# Reading a Nanobody Interface: PtsN from Leptonema

The target is a putative PtsN from Leptonema, a protein resembling the IIA components of the bacterial phosphotransferase system and linked to nitrogen regulation; the sequence shown may be one domain of it. The binder is a nanobody of 124 residues. Structures and outcomes alike are computed here, not measured: every verdict below rests on predicted interface scores, and nobody knows yet whether any of these designs binds.

Target sequence: MNLKDIIPADRIFHYSESPADKYALLEDLMDRTLAGTAFVNKREKILEALLDRERSMSTGIGSGIAIPHCSTQHIEGMLASIAILNEKLPFEAVDDRPVGIVVLLLLSRNDFDRHIKTLAAIARAFNQENLRDAVAATTTADEVVALFEKLG

Starting nanobody: QVQLQESGGGLVQAGGSLRLSCAASEHNDSTKALGWFRQAPGKEREFVAAIFLRGGRTYYADSVKGRFTISRDNAKRTQYLQMSSLKPEDTAVYYCAASLFYLFPGYEEFYDYWGQGTQVTVSS

A model of the two together, with the target as the first chain:
Amino acid sequence: MNLKDIIPADRIFHYSESPADKYALLEDLMDRTLAGTAFVNKREKILEALLDRERSMSTGIGSGIAIPHCSTQHIEGMLASIAILNEKLPFEAVDDRPVGIVVLLLLSRNDFDRHIKTLAAIARAFNQENLRDAVAATTTADEVVALFEKLG
Amino acid sequence: QVQLQESGGGLVQAGGSLRLSCAASEHNDSTKALGWFRQAPGKEREFVAAIFLRGGRTYYADSVKGRFTISRDNAKRTQYLQMSSLKPEDTAVYYCAASLFYLFPGYEEFYDYWGQGTQVTVSS
Repeated sequence: MNLKDIIPADRIFHYSESPADKYALLEDLMDRTLAGTAFVNKREKILEALLDRERSMSTGIGSGIAIPHCSTQHIEGMLASIAILNEKLPFEAVDDRPVGIVVLLLLSRNDFDRHIKTLAAIARAFNQENLRDAVAATTTADEVVALFEKLG
Repeated sequence: QVQLQESGGGLVQAGGSLRLSCAASEHNDSTKALGWFRQAPGKEREFVAAIFLRGGRTYYADSVKGRFTISRDNAKRTQYLQMSSLKPEDTAVYYCAASLFYLFPGYEEFYDYWGQGTQVTVSS
């Protein structure tokens, strides 16, 4: 599985300033991810599911990475996006380090097994220090796509 | 090659206690989390407990909360599952597992290394 096939260029966002906290970030990133899709009509339901999931257990997996996600009936298929933060944000991550790369997944409830495999694959990809460092150093979405093609 | 070996399984009466151990064949500094799963005959393998090596946070399946305790002895590179107030429905093969990354403790897809399993049988 290649990350460029999961996260297209128009869902790669560089943040020069971070929102106030992880919840404000998740709302902003989710809105950018839903923009232009039919799912925007269910925005409030999707946001509720996303924030509820993050509140139940932080998705900060360590090494500056978080993978916030939710499974909801209001999404068909899968929508993925990435936020690359110039200013790292507290995320209550398992290693207590702030997060600078946030990979959002909005998932259909109906394809649970595929979604778990996708989550695991993304976590394994970002377990690679060279990928994390290279992505953190980017300034444009095209640079990130090129890295996903080369390293992902 | 990291290999995990469970021990401490056996037969116990309902209400009893049992302590499972899991030893690693070699040190792996990249390990982020340790977990226990179980599989009853004819059922899918299910999550039991996990411990994060950094910070020591623990997580438990609802069915075992308050009865089971996961811990680790870093000096011996051994993790333990202390099981108390055992019920017949706890009968299963118990597997220990290790992850080089962590996202969610409840999904076996996040664990990279697995033991061979140890049988726990709880008689009524």

Residues are numbered sequentially along each chain as shown, not by an antibody scheme.

The target site has two characters. Its helices offer a largely hydrophobic surface, with Phe112, Ile116, Leu119, Ala120 and Ala123, edged by the positive charge of Arg124. Its loops add Met57, Thr59, Ile61 and Val94, beside the acidic Asp95 and Asp96. The binder meets this site with CDR2 and a long CDR3. Each variant below changes the running best, which at the outset is the starting design.

## Tyr107 and the Phe112–Ile116 patch

Binder Tyr107, in CDR3, lies against target Phe112 and Ile116. The variant Y107D puts a short, negatively charged side chain there. Predicted affinity falls, and the running best stays as it was. The model does not place Asp107 with confidence; a likely reason for the loss is that a charge is poorly suited to two hydrophobic neighbors.

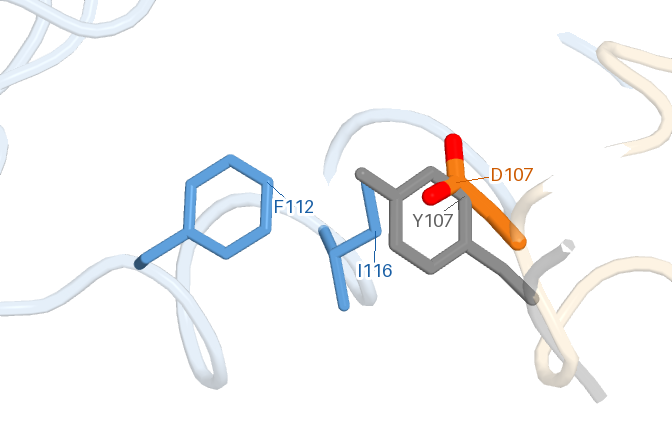
Y107D, with the old side chain in gray, the new one in orange and target residues Phe112 and Ile116 in blue. Dashes in these pictures mark polar contacts in a single prediction; a bond that most other predictions lack is treated as absent in the text.

Next, Y107F is combined with Y102K. Tyr107 has the contacts just described, while Tyr102, also in CDR3, rests on target Val94. The pair is predicted to impair binding and is not carried forward. Neither new side chain has a trustworthy position. Phenylalanine lacks only tyrosine's hydroxyl, but with lysine arriving at the same time, the loss cannot be assigned to either replacement.

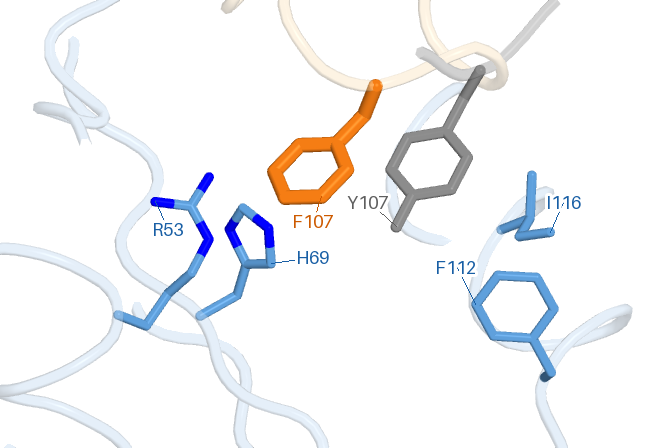
Y107F beside target residues Arg53, His69, Phe112 and Ile116.

Y107W, made alone, keeps an aromatic ring at the Phe112–Ile116 contact but enlarges it. This variant is a poorer predicted binder, so the starting design remains the running best. The placement of Trp107 is uncertain, and no contact explains the result; the extra bulk may be hard to accommodate.

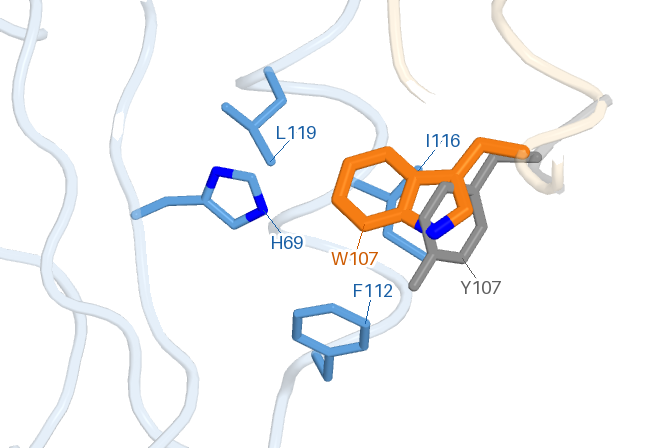
Y107W beside target residues His69, Phe112, Ile116 and Leu119.

## Tyr59 at the edge of CDR2

Binder Tyr59 sits against target Met57. Y59G removes its side chain altogether. Predicted affinity is essentially unchanged, and the running best is kept. Gly59 has no lasting contact with the target, and two other contacts disappear: Phe52 with Val94 and Pro105 with Met57. Phe104 trades Thr59 for Ile116, Leu103 gains Thr59, and Phe110 gains Ile116. These gains may offset the losses.

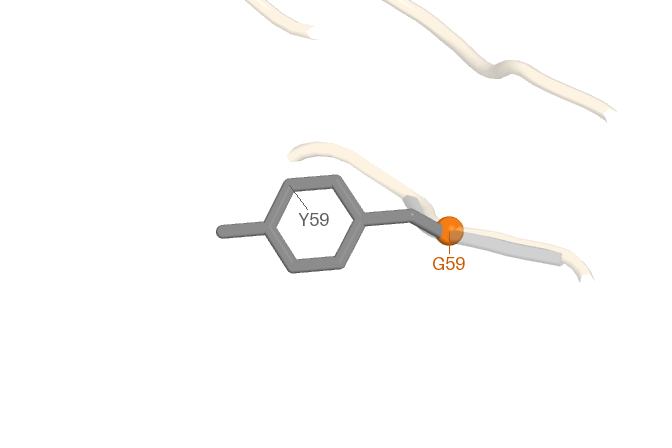
Y59G, with the old binder laid onto the new pose and no target residue close enough to be drawn.

## Position 107 again, with 102

Y107K places a long, positively charged side chain where Tyr107 meets target Phe112 and Ile116. The replacement is predicted to diminish binding, and the running best stands. Lys107 is not confidently positioned. As with aspartate, a charge probably suits this hydrophobic patch badly.

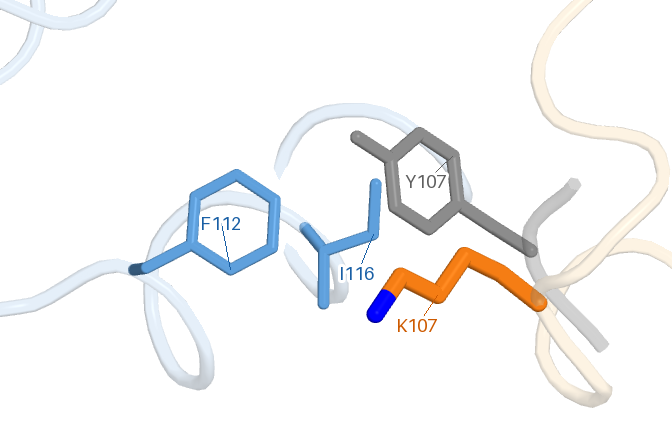
Y107K beside target residues Phe112 and Ile116.

Y107L comes together with Y102I, exchanging two aromatic residues for aliphatic ones. Tyr107 had covered Phe112 and Ile116, and Tyr102 had covered Val94. Predicted affinity falls once more, leaving the running best in place. Both new side chains are modelled too uncertainly to read their contacts. Losing aromatic surface may matter, but the pair does not show at which position.

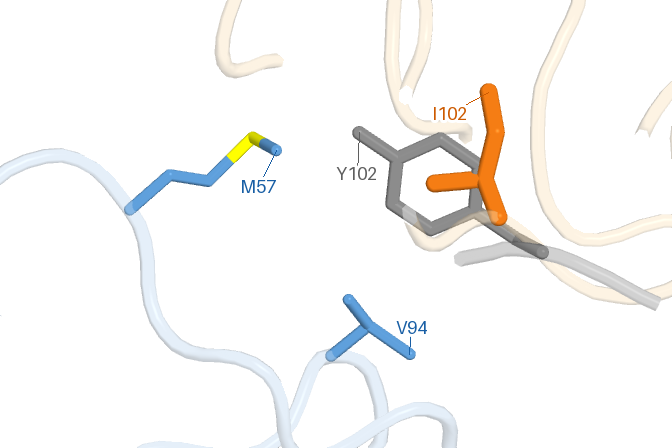
Y102I beside target residues Met57 and Val94.

## CDR2 and CDR3 across the target loops

The next variant joins F52D in CDR2 to L103R in CDR3. Phe52 had rested on target Val94, and Leu103 on target Ile61. What might two charged side chains do here? The prediction shows no real change, and the running best is retained. The whole pose shifts: Asp52 only grazes Val94 and Asp95, while Arg103 reaches Ala123. Binder Phe47 gains Met57, and Tyr107 gains hydrogen bonds to target Arg53 and His69. In exchange, the backbone hydrogen bond from Glu109 to Arg124 and the salt bridge from Asp112 to Arg124 are lost. New contacts may roughly balance old ones.

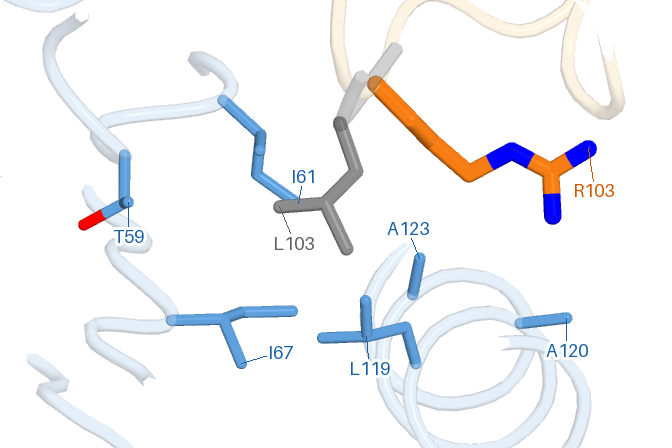
L103R beside target residues Thr59, Ile61, Ile67, Leu119, Ala120 and Ala123.

Y102H and G106R follow as a pair. Tyr102 touches target Val94, while Gly106 has no lasting contact. The variant is predicted to boost binding by a large margin and becomes the running best. The pose shifts again. His102 now meets both Met57 and Val94, and Phe52 moves from Val94 to Met57. The side chain of Arg54 contacts Val94 and hydrogen-bonds to its backbone. Tyr59 loses Met57, and Phe104 loses Thr59. Arg106 still makes no steady contact. The added contacts around Val94 may contribute, but the two replacements were never separated.

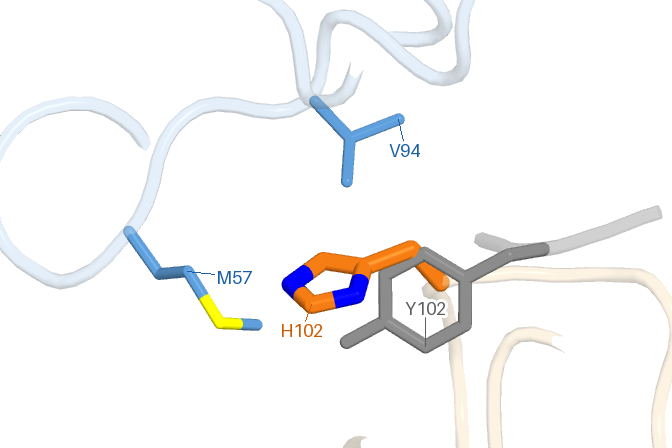
Y102H beside target residues Met57 and Val94.

## The acidic residues of CDR3

Binder Asp112 forms a salt bridge with target Arg124. D112L replaces it with a neutral, hydrophobic side chain. It is a poorer predicted binder, and the running best does not change. Leu112 still lies against Arg124, but it has no charge to pair with the arginine, which plausibly accounts for the loss.

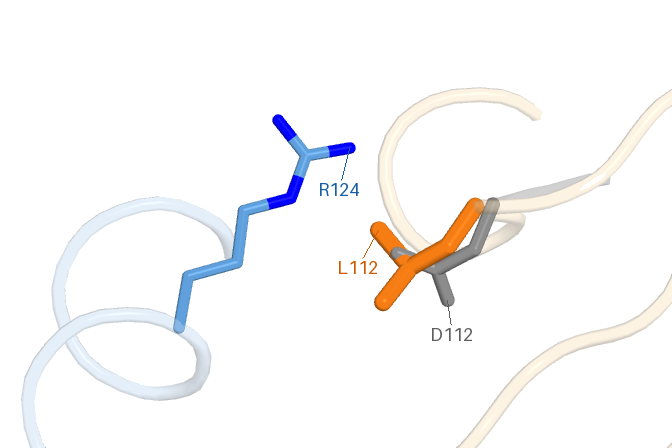
D112L beside target residue Arg124.

Binder Glu109 contacts target Ile116, and its backbone hydrogen-bonds to Arg124. E109Y swaps its negative charge for a neutral aromatic ring. Predicted affinity falls sharply, so this variant is set aside. Tyr109 keeps both interactions and adds contact with target Lys117, so the contacts do not explain the drop. Losing a negative charge near Arg124 is one possible cause.

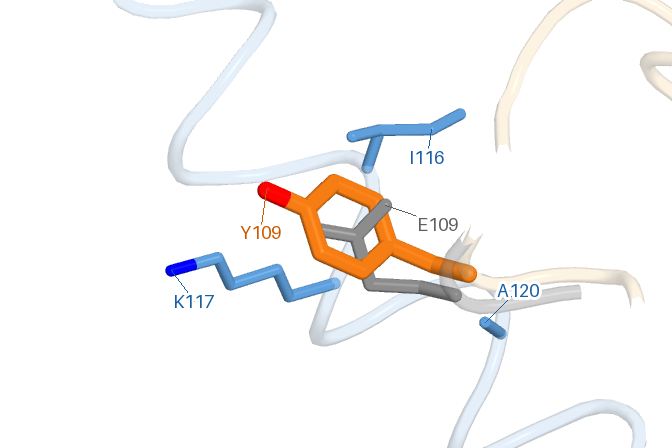
E109Y beside target residues Ile116, Lys117 and Ala120.

## The opening of CDR3

Binder Leu100 only skims target Asn127. L100Y substitutes a larger, aromatic side chain. The replacement is predicted to improve binding, and the variant is the new running best. Tyr100 itself touches Asn127 no more firmly than leucine did. Elsewhere, Arg57 gains Met57, Phe101 gains Ile61, and the side chain of His102 hydrogen-bonds to the backbone of Ser58. Any benefit therefore seems to be indirect.

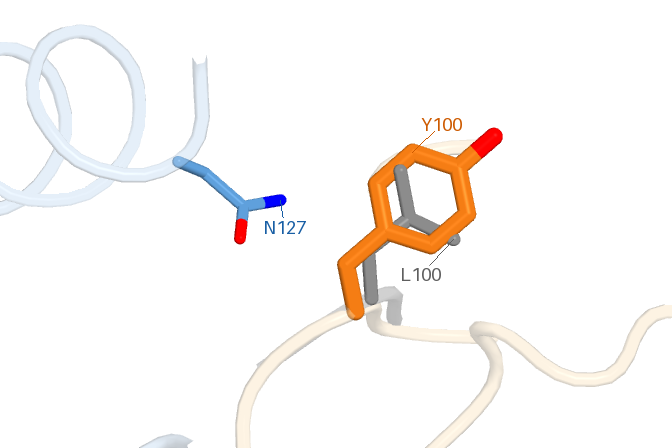
L100Y beside target residue Asn127.

F101I is now paired with E109Q. Phe101 spans target Ile61, Ala123, Arg124 and Asn127; Glu109 holds its contact with Ile116 and its backbone hydrogen bond to Arg124. The pair is a far poorer predicted binder, and the running best stays. Ile101 retains only Ala123, while Gln109 keeps both interactions of Glu109. Leu103 gains Thr59, but Arg57 loses Met57 and Phe104 loses Ile116. The smaller side chain at 101 and the missing charge at 109 could both contribute; this variant cannot divide the blame.

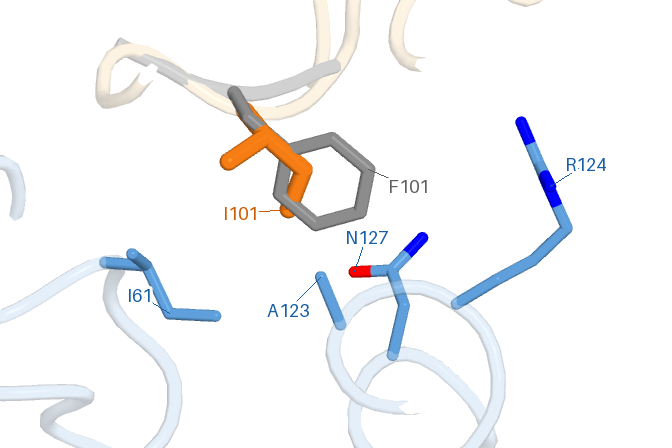
F101I beside target residues Ile61, Ala123, Arg124 and Asn127.

## Phe52, Phe104 and their neighbors

In the running best, binder Phe52 sits on target Met57. F52L exchanges the ring for a smaller hydrophobic side chain. Predicted affinity rises, and this variant is carried forward. Leu52 keeps the Met57 contact, while Leu103 gains Thr59 and His69 and gives up Ile67. The change around Leu103 may help, though the contact at 52 alone does not explain the gain.

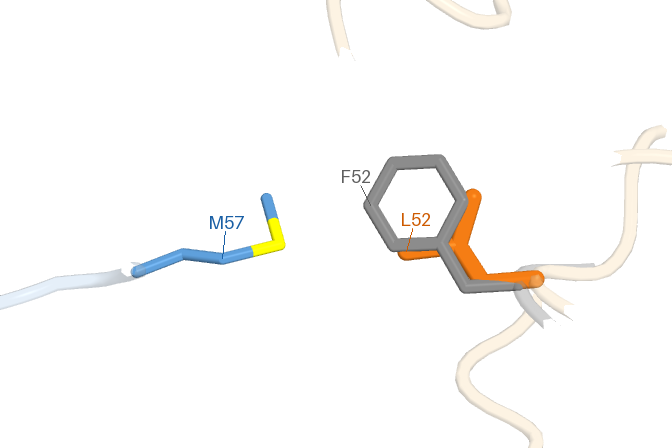
F52L beside target residue Met57.

Binder Phe104 touches target His69, Phe112, Ile116 and Leu119. F104W installs a larger aromatic side chain. This is predicted to impair binding, and the running best is unchanged. Trp104 forms a hydrogen bond to His69 and still covers His69 and Leu119, but it loses Phe112 and Ile116. Its size may cost it that hydrophobic contact.

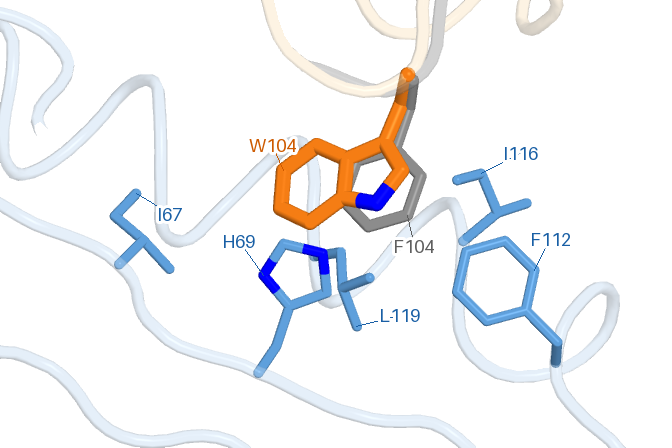
F104W beside target residues Ile67, His69, Phe112, Ile116 and Leu119.

R57T and L103Y are made together. Arg57 makes only slight contact with target Ser56 and Met57, whereas Leu103 rests on Thr59, Ile61 and His69. The pair is predicted to diminish binding severely, and it is not kept. Neither new side chain can be placed reliably. Tyrosine's greater size may not suit the space leucine fills, but the effect of R57T is not isolated.

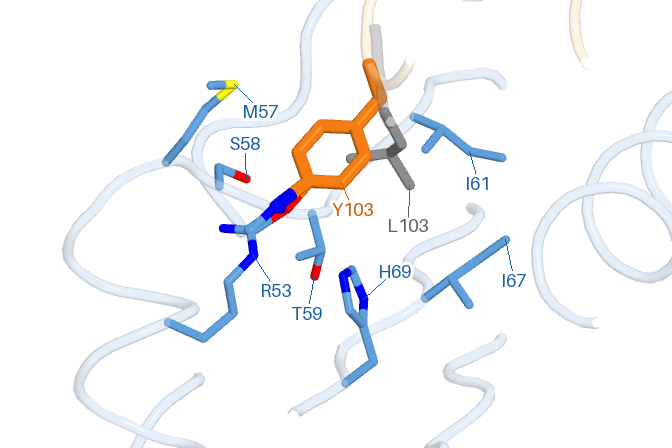
L103Y beside target residues Arg53, Met57, Ser58, Thr59, Ile61, Ile67 and His69.

## The positive charge at position 54

The side chain of binder Arg54 contacts target Val94, hydrogen-bonds to its backbone and forms a salt bridge with Asp96. R54K keeps the positive charge on a different side chain. Predicted affinity stays about level, and the running best remains. Lys54 reproduces all three interactions, which fits the near-equal result.

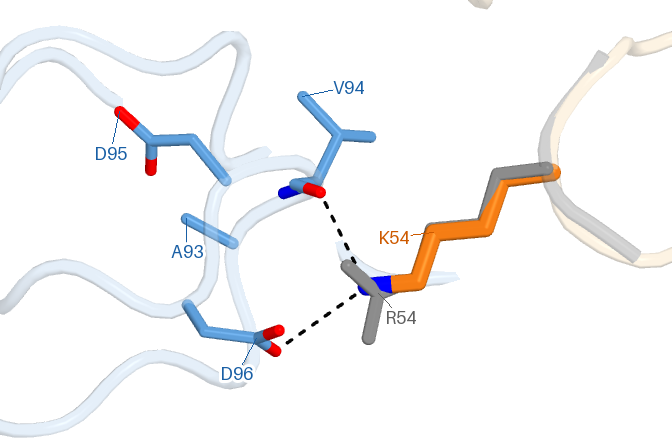
R54K beside target residues Ala93, Val94, Asp95 and Asp96.

## The overall best design

The overall best is the running best that carries F52L, L100Y, Y102H and G106R. It is a far better predicted binder than the starting design, and its interface is modelled with confidence.

Final nanobody: QVQLQESGGGLVQAGGSLRLSCAASEHNDSTKALGWFRQAPGKEREFVAAILLRGGRTYYADSVKGRFTISRDNAKRTQYLQMSSLKPEDTAVYYCAASYFHLFPRYEEFYDYWGQGTQVTVSS

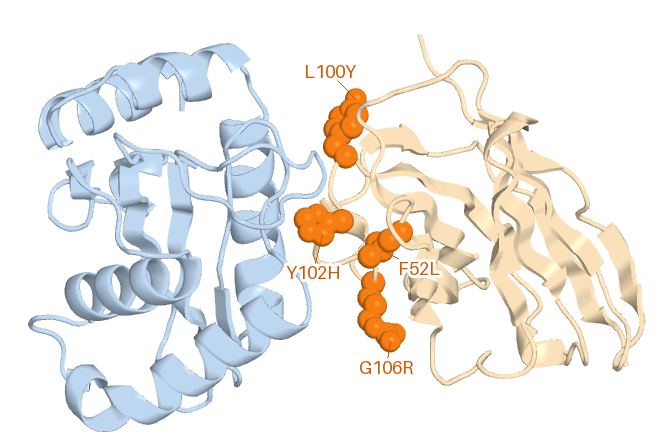
The whole final complex, with the target in pale blue, the binder in pale orange and the side chains that differ from the start as orange spheres.

## What this target wants from a binder

The predictions favor an aromatic and hydrophobic CDR3 center against the target's helices. Tyrosine is the choice at 107: aspartate, lysine and tryptophan each fare worse alone, and phenylalanine and leucine fare worse in pairs. Phenylalanine is favored over tryptophan at 104. Phe101 and Phe110 also make broad contacts, though 101 was changed only in a pair and 110 never.

Around that center, charge should match charge. The predictions favor keeping Asp112 and Glu109 near target Arg124, and a positive side chain, arginine or lysine, at 54 to meet Asp96.

Toward the loops, leucine is preferred to phenylalanine at 52 and serves well at 103, where the alternatives were tested only in pairs. Histidine at 102 arrives with arginine at 106, so their large predicted gain belongs to the pair. Tyrosine at 100 helps despite little direct contact. Position 59 tolerated glycine in the starting design.

What the predictions advise against is charge or extra bulk at 107, tryptophan at 104, and loss of the acidic residues facing Arg124.